# A minibinder against an HdeA/HdeB family protein from Asticcacaulis

A phenylalanine projects from a helix of this target, and two helices of the starting binder gather around its ring. The target is an HdeA/HdeB family protein from Asticcacaulis, possibly a single domain of it, and the binder is a three-helix miniprotein of 64 residues. Every structure and effect described here comes from computational prediction, with no measurement of binding behind it.

Target sequence: MFGRLVMGMMLVAGAAQAQTAVPPAPVPQSSKQELEEFAKGCAAVYLMAADTAKGDDLSQAMVRGASTVDYYRQSTGLTAEQVNQAITDMRDRLTERLARNPQPSLKELRANCDAAFSRAGG

Starting binder sequence: MKLKKSSKKQRKKDQKIIKEFQEIAEENAKGPGKGPEAKKAHKAFKENASTSSGKESFLKWLKQ

Backbone model:
């Protein structure tokens, strides 16, 4: 009847349950505005890719373009029409820049955008 | 026919493709059991782009 209190191992530091995971330190990351500009640029890149792509490449461009445009929409709060206008304007801007400066190529710009997706298929 | 603020035909085609992008994203968000897919794509882009050298390179070029 006299159960000994089996205390177990009392040497465990006890504050663990207050640590919901240390939030990632505020690293010097892209600002919201930089992520929006990148998303707008990449949406235009995927627009250009979808314009000429076929088969599996077209499918990838459509999926990634959709994800990128949706990030841009959610982050900015713009309407669908405003998003469409912003992306078409960026497409014109990229086309003009590539005509003046062929480096980096559209392929290289696409690779920069592709790096933002966890699937690194080439 | 070069770049001259996109021809009307090209601009209409561009707008259609962007509308398809938005429809795909909307479909992913609205489908039963598909909403998580849209949220997953949003989260993945934000996380991957925040520290991506590809983003750094793109933005650097865009500013030049």
């Amino acid at each position: 009847m006299f159960g000994r209190l089996v205390m177990g191992m009392m040497l465990v530091a006890g504050a663990a349950q207050a640590q919901t995971a240390v939030p990632p330190a505020p690293v010097p990351q892209s600002s919201k505005q930089e992520l929006e500009e990148f998303a707008k640029g990449c949406a235009a890149v995927y627009l250009m890719a979808a314009d000429t792509a076929k088969g599996d490449d077209l499918s990838q461009a459509m999926v990634r373009g959709a994800s990128t445009v949706d990030y841009y929409r959610q982050s900015t709060g713009l309407t669908a029409e405003q998003v469409n206008q912003a992306i078409t304007d960026m497409r014109d801007r990229l086309t003009e820049r590539l005509a003046r400066n062929p480096q980096p190529s559209l392929k290289e710009l696409r690779a920069n955008c592709d790096a933002a997706f966890s699937r690194a298929g080439g | 026919m070069k770049l001259k603020k996109s021809s009307k035909k090209q601009r209409k085609k561009d707008q259609k493709i962007i509308k398809e992008f938005q429809e795909i994203a909307e479909e992913n968000a609205k489908g039963p059991g598909k909403g998580p897919e849209a949220k997953k794509a949003h989260k993945a882009f934000k996380e991957n782009a925040s520290t991506s050298s590809g983003k750094e390179s793109f933005l650097k070029w865009l500013k030049q």

The central phenylalanine is target Phe38, which meets binder helices 2 and 3. Binder helix 1 lies along a neighboring surface that includes target Leu47, Met62 and Val69. Each round makes one or more substitutions in the baseline, the best design up to that point, and is judged against it.

## The edges of the interface

Round 1 makes Lys13Pro in binder helix 1, where the lysine rests against target Asp51 and forms a salt bridge with it. The variant is predicted to bind more weakly and is set aside. Proline only grazes Asp51, and the hydrogen bond from binder Gln10 to that aspartate also disappears. Proline lacks the backbone NH that a helix needs, so local distortion may matter more than the lost charge.

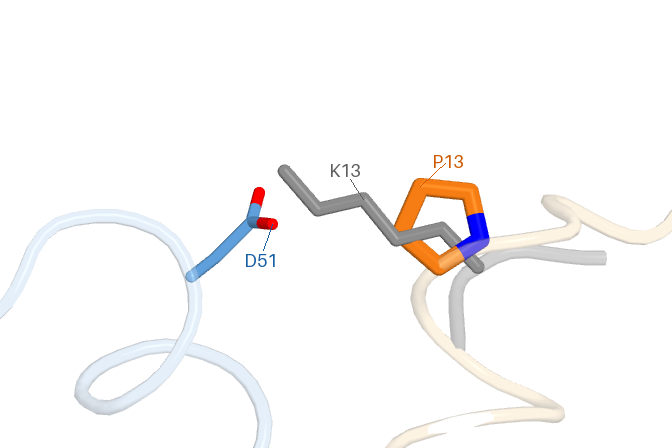
Lys13Pro beside target Asp51, with the old side chain in gray, the new one in orange and the target in blue. The close-ups each come from a single predicted structure, whose polar contacts are dashed; the description keeps to bonds found in a majority of the models.

Binder His42, in helix 2, only brushes target Tyr71 and Gln74. Round 2 tries His42Gln, which is predicted to be neutral, so histidine stays. The new residue makes a hydrogen bond to target Asp70 and a backbone hydrogen bond with Ser67. These may bring little net gain because polar groups must give up bonds to water to form them.

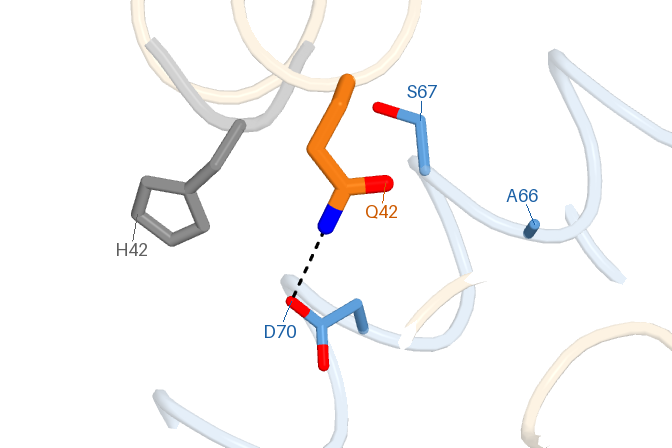
His42Gln with target Ala66, Ser67 and Asp70, the old binder overlaid on the new pose.

Round 3 combines Ser6Gly + Lys13Ser + Leu62Ile. In the baseline, binder Ser6 hydrogen-bonds to target Asp92, Lys13 pairs with Asp51, and Leu62 touches Glu37, Met90 and Arg93 and shares a backbone hydrogen bond with Arg97. Predicted binding is about unchanged, and the set is not kept. Gly6 and Ser13 hardly reach their former partners, while Ile62 retains only Glu37. Individual effects could cancel, but the salt bridge appears dispensable, which supports helix distortion as the trouble with proline.

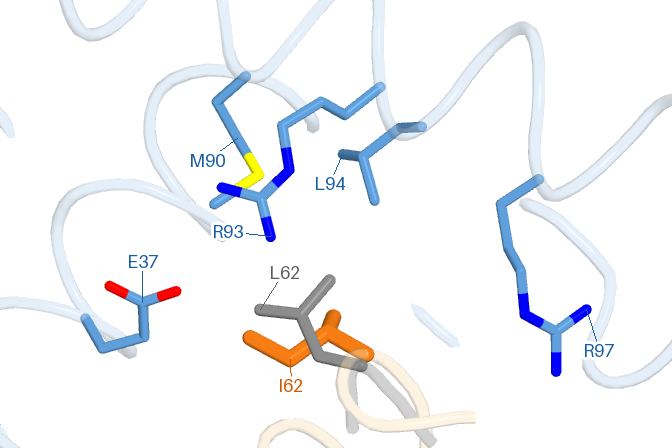
Leu62Ile with target Glu37, Met90, Arg93, Leu94 and Arg97.

Round 4 returns to binder His42, with its faint contacts to target Tyr71 and Gln74, and makes His42Phe. This is predicted to improve binding and becomes the baseline. Phenylalanine lies against target Asp70, Tyr71 and Gln74 and has a backbone hydrogen bond with Ser67. Glutamine had that bond too, so the advantage probably comes from the surface covered by the nonpolar ring.

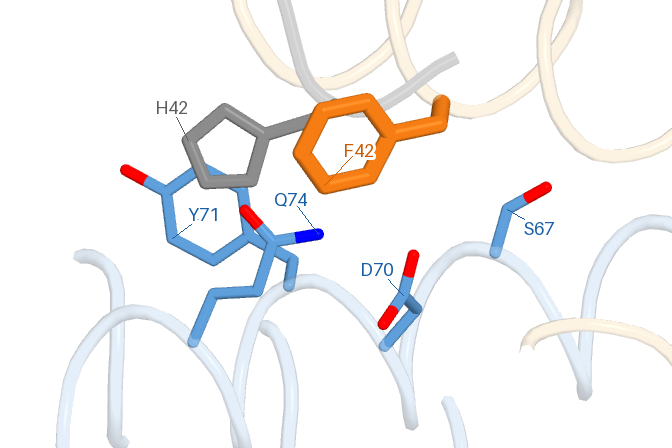
His42Phe with target Ser67, Asp70, Tyr71 and Gln74.

In round 5, Met1Gln changes the binder's first residue, which has no lasting contact with the target. The substitution is predicted to be neutral and is dropped. Glutamine is equally detached, so the interface has little way to register the difference.

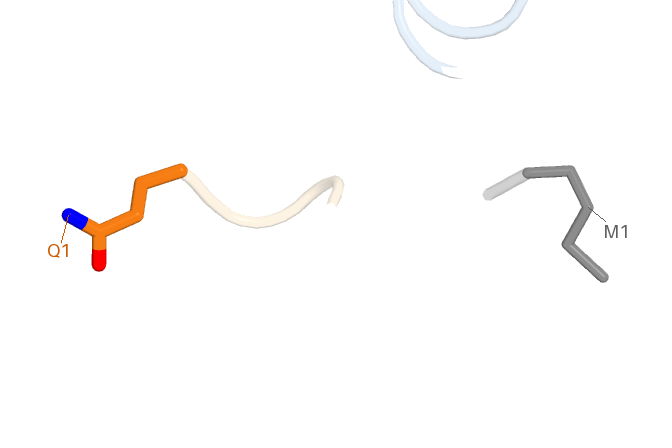
Met1Gln, with the old binder overlaid on the new pose and no target residue near enough to draw.

## Helix 3 and the end of helix 1

Binder Leu59, in helix 3, sits against target Glu34, Glu37 and Phe38. Round 6 makes Leu59His, and the result is a far poorer predicted binder. Histidine leaves Phe38 and only skims the glutamates. Nearby, binder Phe58 loses target Asn112, and Leu62 loses its backbone hydrogen bond with Arg97. A flat, polar ring seems unable to seat this helix as leucine does, and leucine stays.

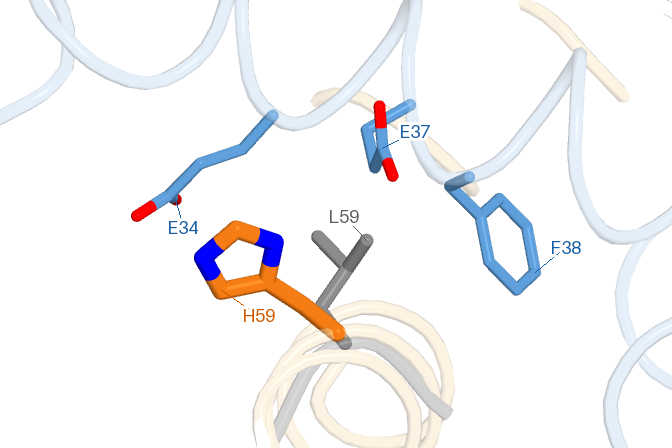
Leu59His with target Glu34, Glu37 and Phe38.

Round 7 replaces the same leucine with Leu59Lys, placing a positive charge near those two target glutamates. It is predicted to be deleterious, though less so than histidine, and is also discarded. Lysine makes no persistent contact, and binder Leu62 and Gln64 lose their backbone hydrogen bonds with target Arg97. Both variants suggest that the position needs nonpolar packing: glutamate has methylene groups that leucine can rest on, and an opposite charge nearby does not guarantee a salt bridge.

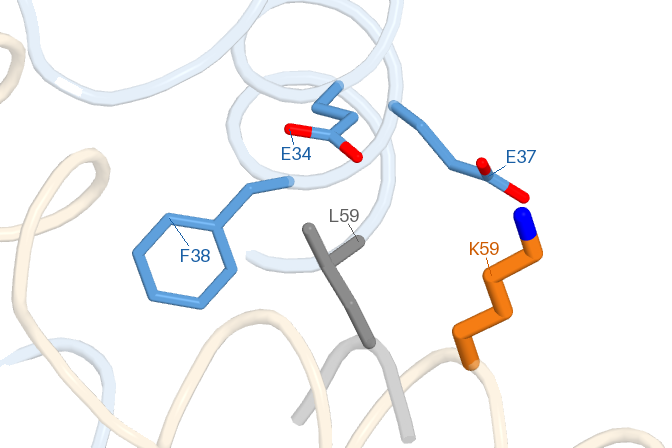
Leu59Lys with target Glu34, Glu37 and Phe38.

Round 8 makes Asn28Arg toward the end of binder helix 1, where asparagine stays clear of the target. The variant is predicted to bind about as well as the baseline, which remains in place. Despite its longer reach, arginine finds no stable partner either.

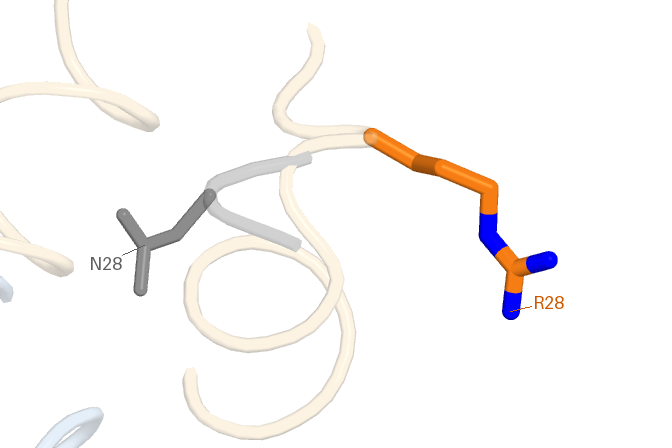
Asn28Arg, with the old binder overlaid on the new pose and no target residue within drawing range.

## The inner faces of helices 1 and 2

Binder Ile18 nestles among target Leu47, Asn84 and Ile87. Ile18His, in round 9, is predicted to impair binding and is not retained. Histidine gains a hydrogen bond to Asn84 and still touches Ile87, but loses Leu47, while binder Gln15 loses its hold on Asn84. The new bond apparently does not repay the loss of an aliphatic side chain between hydrophobic neighbors.

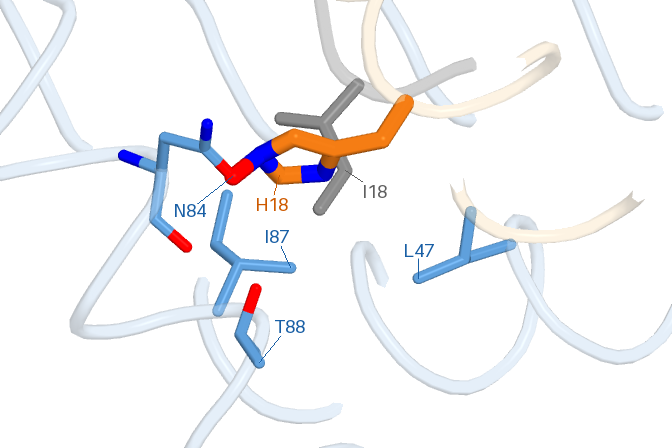
Ile18His with target Leu47, Asn84, Ile87 and Thr88.

Round 10 makes Phe45His in binder helix 2, at a ring enclosed by target Phe38, Ala39, Thr68, Tyr71, Ala116 and Phe117. The design is predicted to bind more weakly, so phenylalanine is kept. Histidine reaches only Ala116 and Phe117. Although aromatic, it is smaller and more polar, and probably fills this largely hydrophobic pocket poorly.

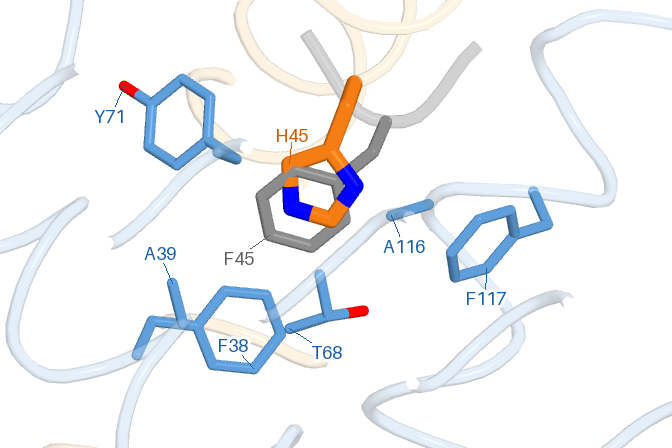
Phe45His with target Phe38, Ala39, Thr68, Tyr71, Ala116 and Phe117.

In the current baseline, binder Arg11 of helix 1 leans on target Thr88. Round 11 introduces Arg11Tyr, with no appreciable change in predicted binding, and the baseline stands. Tyrosine keeps the Thr88 contact. Binder Gln15 gains hydrogen bonds to Asn84 and Thr88 while other polar contacts lapse, which looks like an even trade.

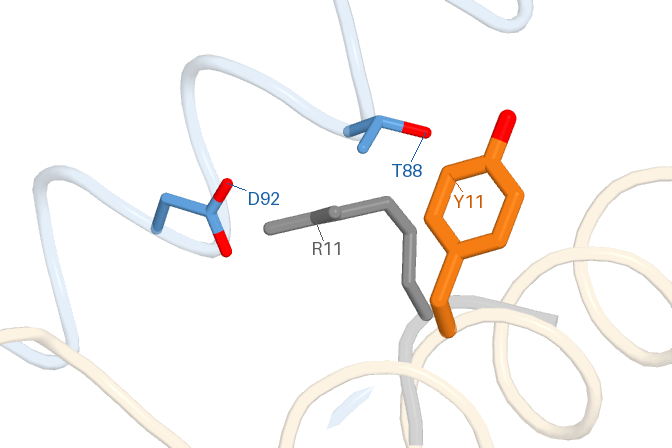
Arg11Tyr with target Thr88 and Asp92.

Round 12 makes Asn48Leu in binder helix 2, where asparagine touches target Ala116. The variant is a poorer predicted binder and is left behind. Leucine touches the same alanine, so the local contacts do not explain the result. Farther away, binder Phe42 loses target Ser67 and Asp70, and binder Asp14 approaches the like charges of Asp51 and Asp92, hinting at a less favorable pose.

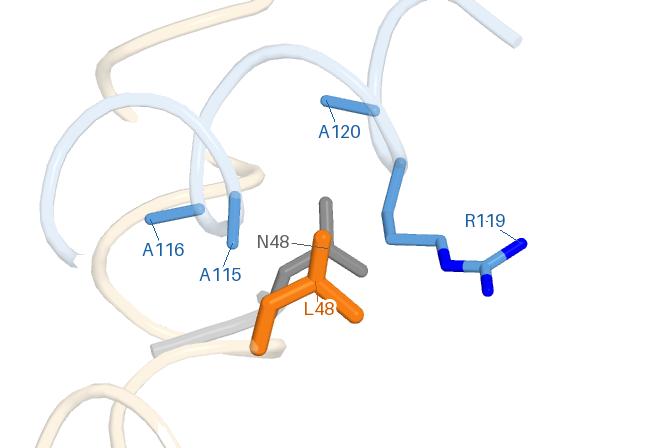
Asn48Leu with target Ala115, Ala116, Arg119 and Ala120.

## Around target Val69 and Phe38

Round 13 combines Gln22Leu + Gly35His + Ala49Met. Binder Gln22 touches target Val69 and Ala80 and hydrogen-bonds to the Ala80 backbone, Gly35 lies in a loop away from the target, and Ala49 touches Phe38. Together the substitutions are predicted to be beneficial, and all three enter the baseline. Leu22 keeps both neighbors without the hydrogen bond, His35 reaches target Val63, and Met49 spans Leu35, Phe38 and Tyr71. Broader nonpolar contact is a plausible cause, but the gain cannot be assigned to any one substitution.

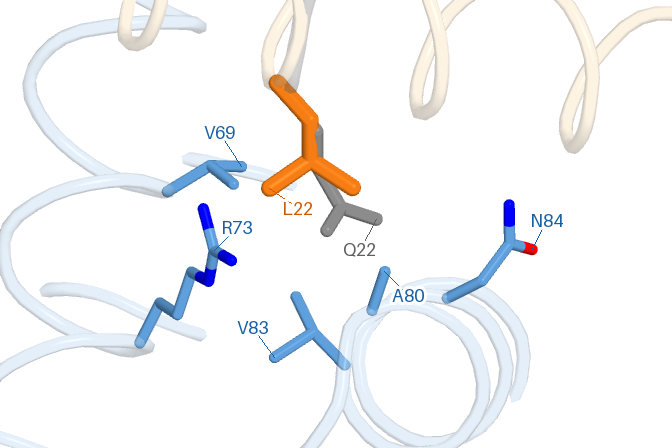
Gln22Leu with target Val69, Arg73, Ala80, Val83 and Asn84.

Binder Ala25, in helix 1, faces and touches target Asp70. Round 14 enlarges it with Ala25Tyr, which is predicted to impair binding, so alanine remains. Tyrosine still touches only Asp70, although a distant salt bridge appears between binder Lys63 and target Glu34. The contacts give no clear cause; the ring may simply be too bulky here.

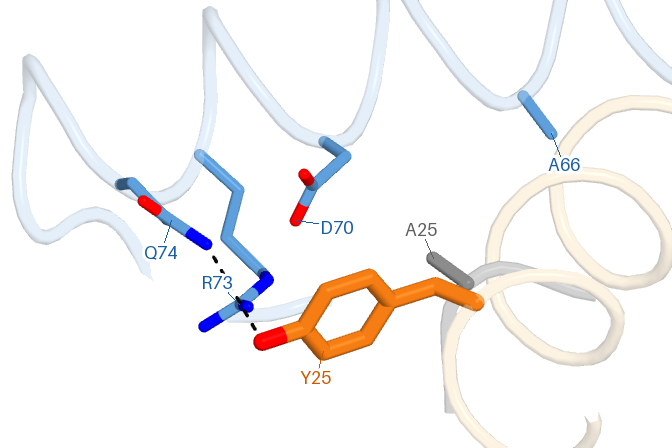
Ala25Tyr with target Ala66, Asp70, Arg73 and Gln74.

Round 15 makes Lys55Tyr in binder helix 3, where lysine hydrogen-bonds to target Ser30 and lies against Phe38. The variant is predicted to bind more tightly and becomes the baseline. Tyrosine preserves both interactions and adds packing against Ser30 and Leu35. It likely suits this spot because it offers a broad ring to the hydrophobic residues while remaining able to hydrogen-bond.

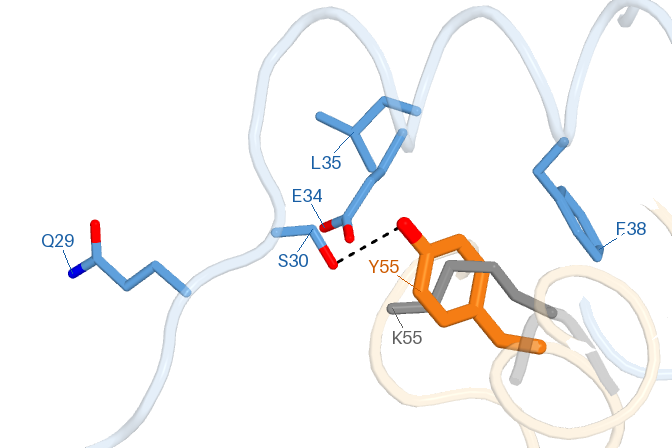
Lys55Tyr with target Gln29, Ser30, Glu34, Leu35 and Phe38.

Round 16 combines Leu3Met + Ile18Leu + Phe21Met. Binder Leu3 touches target Ala99, Ile18 touches Leu47, Asn84 and Ile87, and Phe21 lies among Tyr46, Leu47, Met62, Gly65, Ala66 and Val69. The set is predicted to be neutral and is not adopted. Met3 merely grazes target Glu96, Leu18 keeps all of isoleucine's partners, and Met21 loses only Leu47. The helix 1 positions seem to tolerate these nonpolar exchanges, at least in combination.

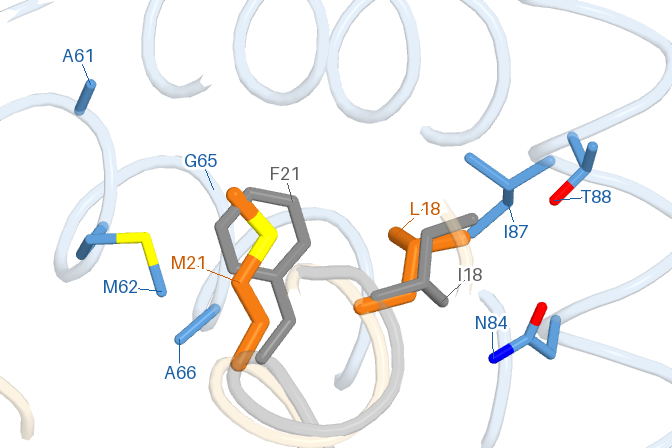
Phe21Met and Ile18Leu with target Ala61, Met62, Gly65, Ala66, Asn84, Ile87 and Thr88.

## The assembled interface

The best design is the baseline from round 15, carrying Gln22Leu + Gly35His + His42Phe + Ala49Met + Lys55Tyr. It is a far better predicted binder than the starting design, and its interface is modelled with confidence.

Final binder sequence: MKLKKSSKKQRKKDQKIIKEFLEIAEENAKGPGKHPEAKKAFKAFKENMSTSSGYESFLKWLKQ

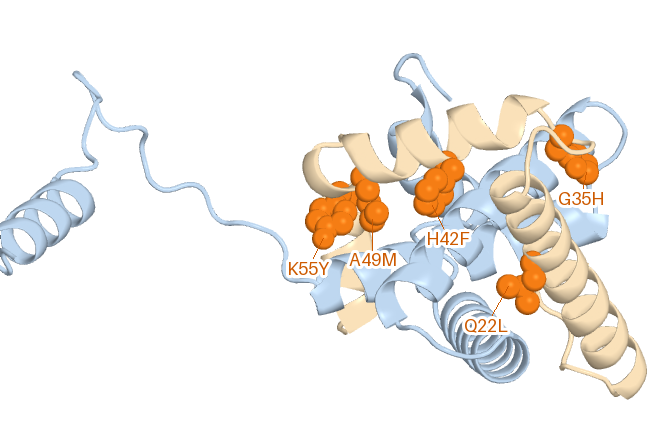
The final complex, with the target in pale blue, the binder in pale orange and the side chains that differ from the start as orange spheres.

The predictions favor surrounding target Phe38 and its neighbors with substantial, mostly nonpolar side chains. On the binder, that means phenylalanine in the pocket at 45, tyrosine at 55 to combine packing with a hydrogen bond to target Ser30, and leucine at 59 against Glu34 and Glu37. Phenylalanine at 42 covers the adjoining Asp70 and Tyr71. Binder Met49 and Leu22 fit this pattern, though they were tested only together and alongside His35. Binder Phe58 and Trp61 also make broad contacts but were never varied.

Along helix 1, the predictions favor an aliphatic residue at 18 and alanine over tyrosine at 25, and they appear to accept phenylalanine or methionine at 21. Binder positions 1, 11 and 28 tolerate the changes tried. The choices to avoid are histidine at 18, 45 or 59, lysine at 59, proline at 13 and leucine at 48. Against this target, the predictions favor nonpolar bulk where it reaches more of the surface, and give little reward for a new hydrogen bond or charge alone.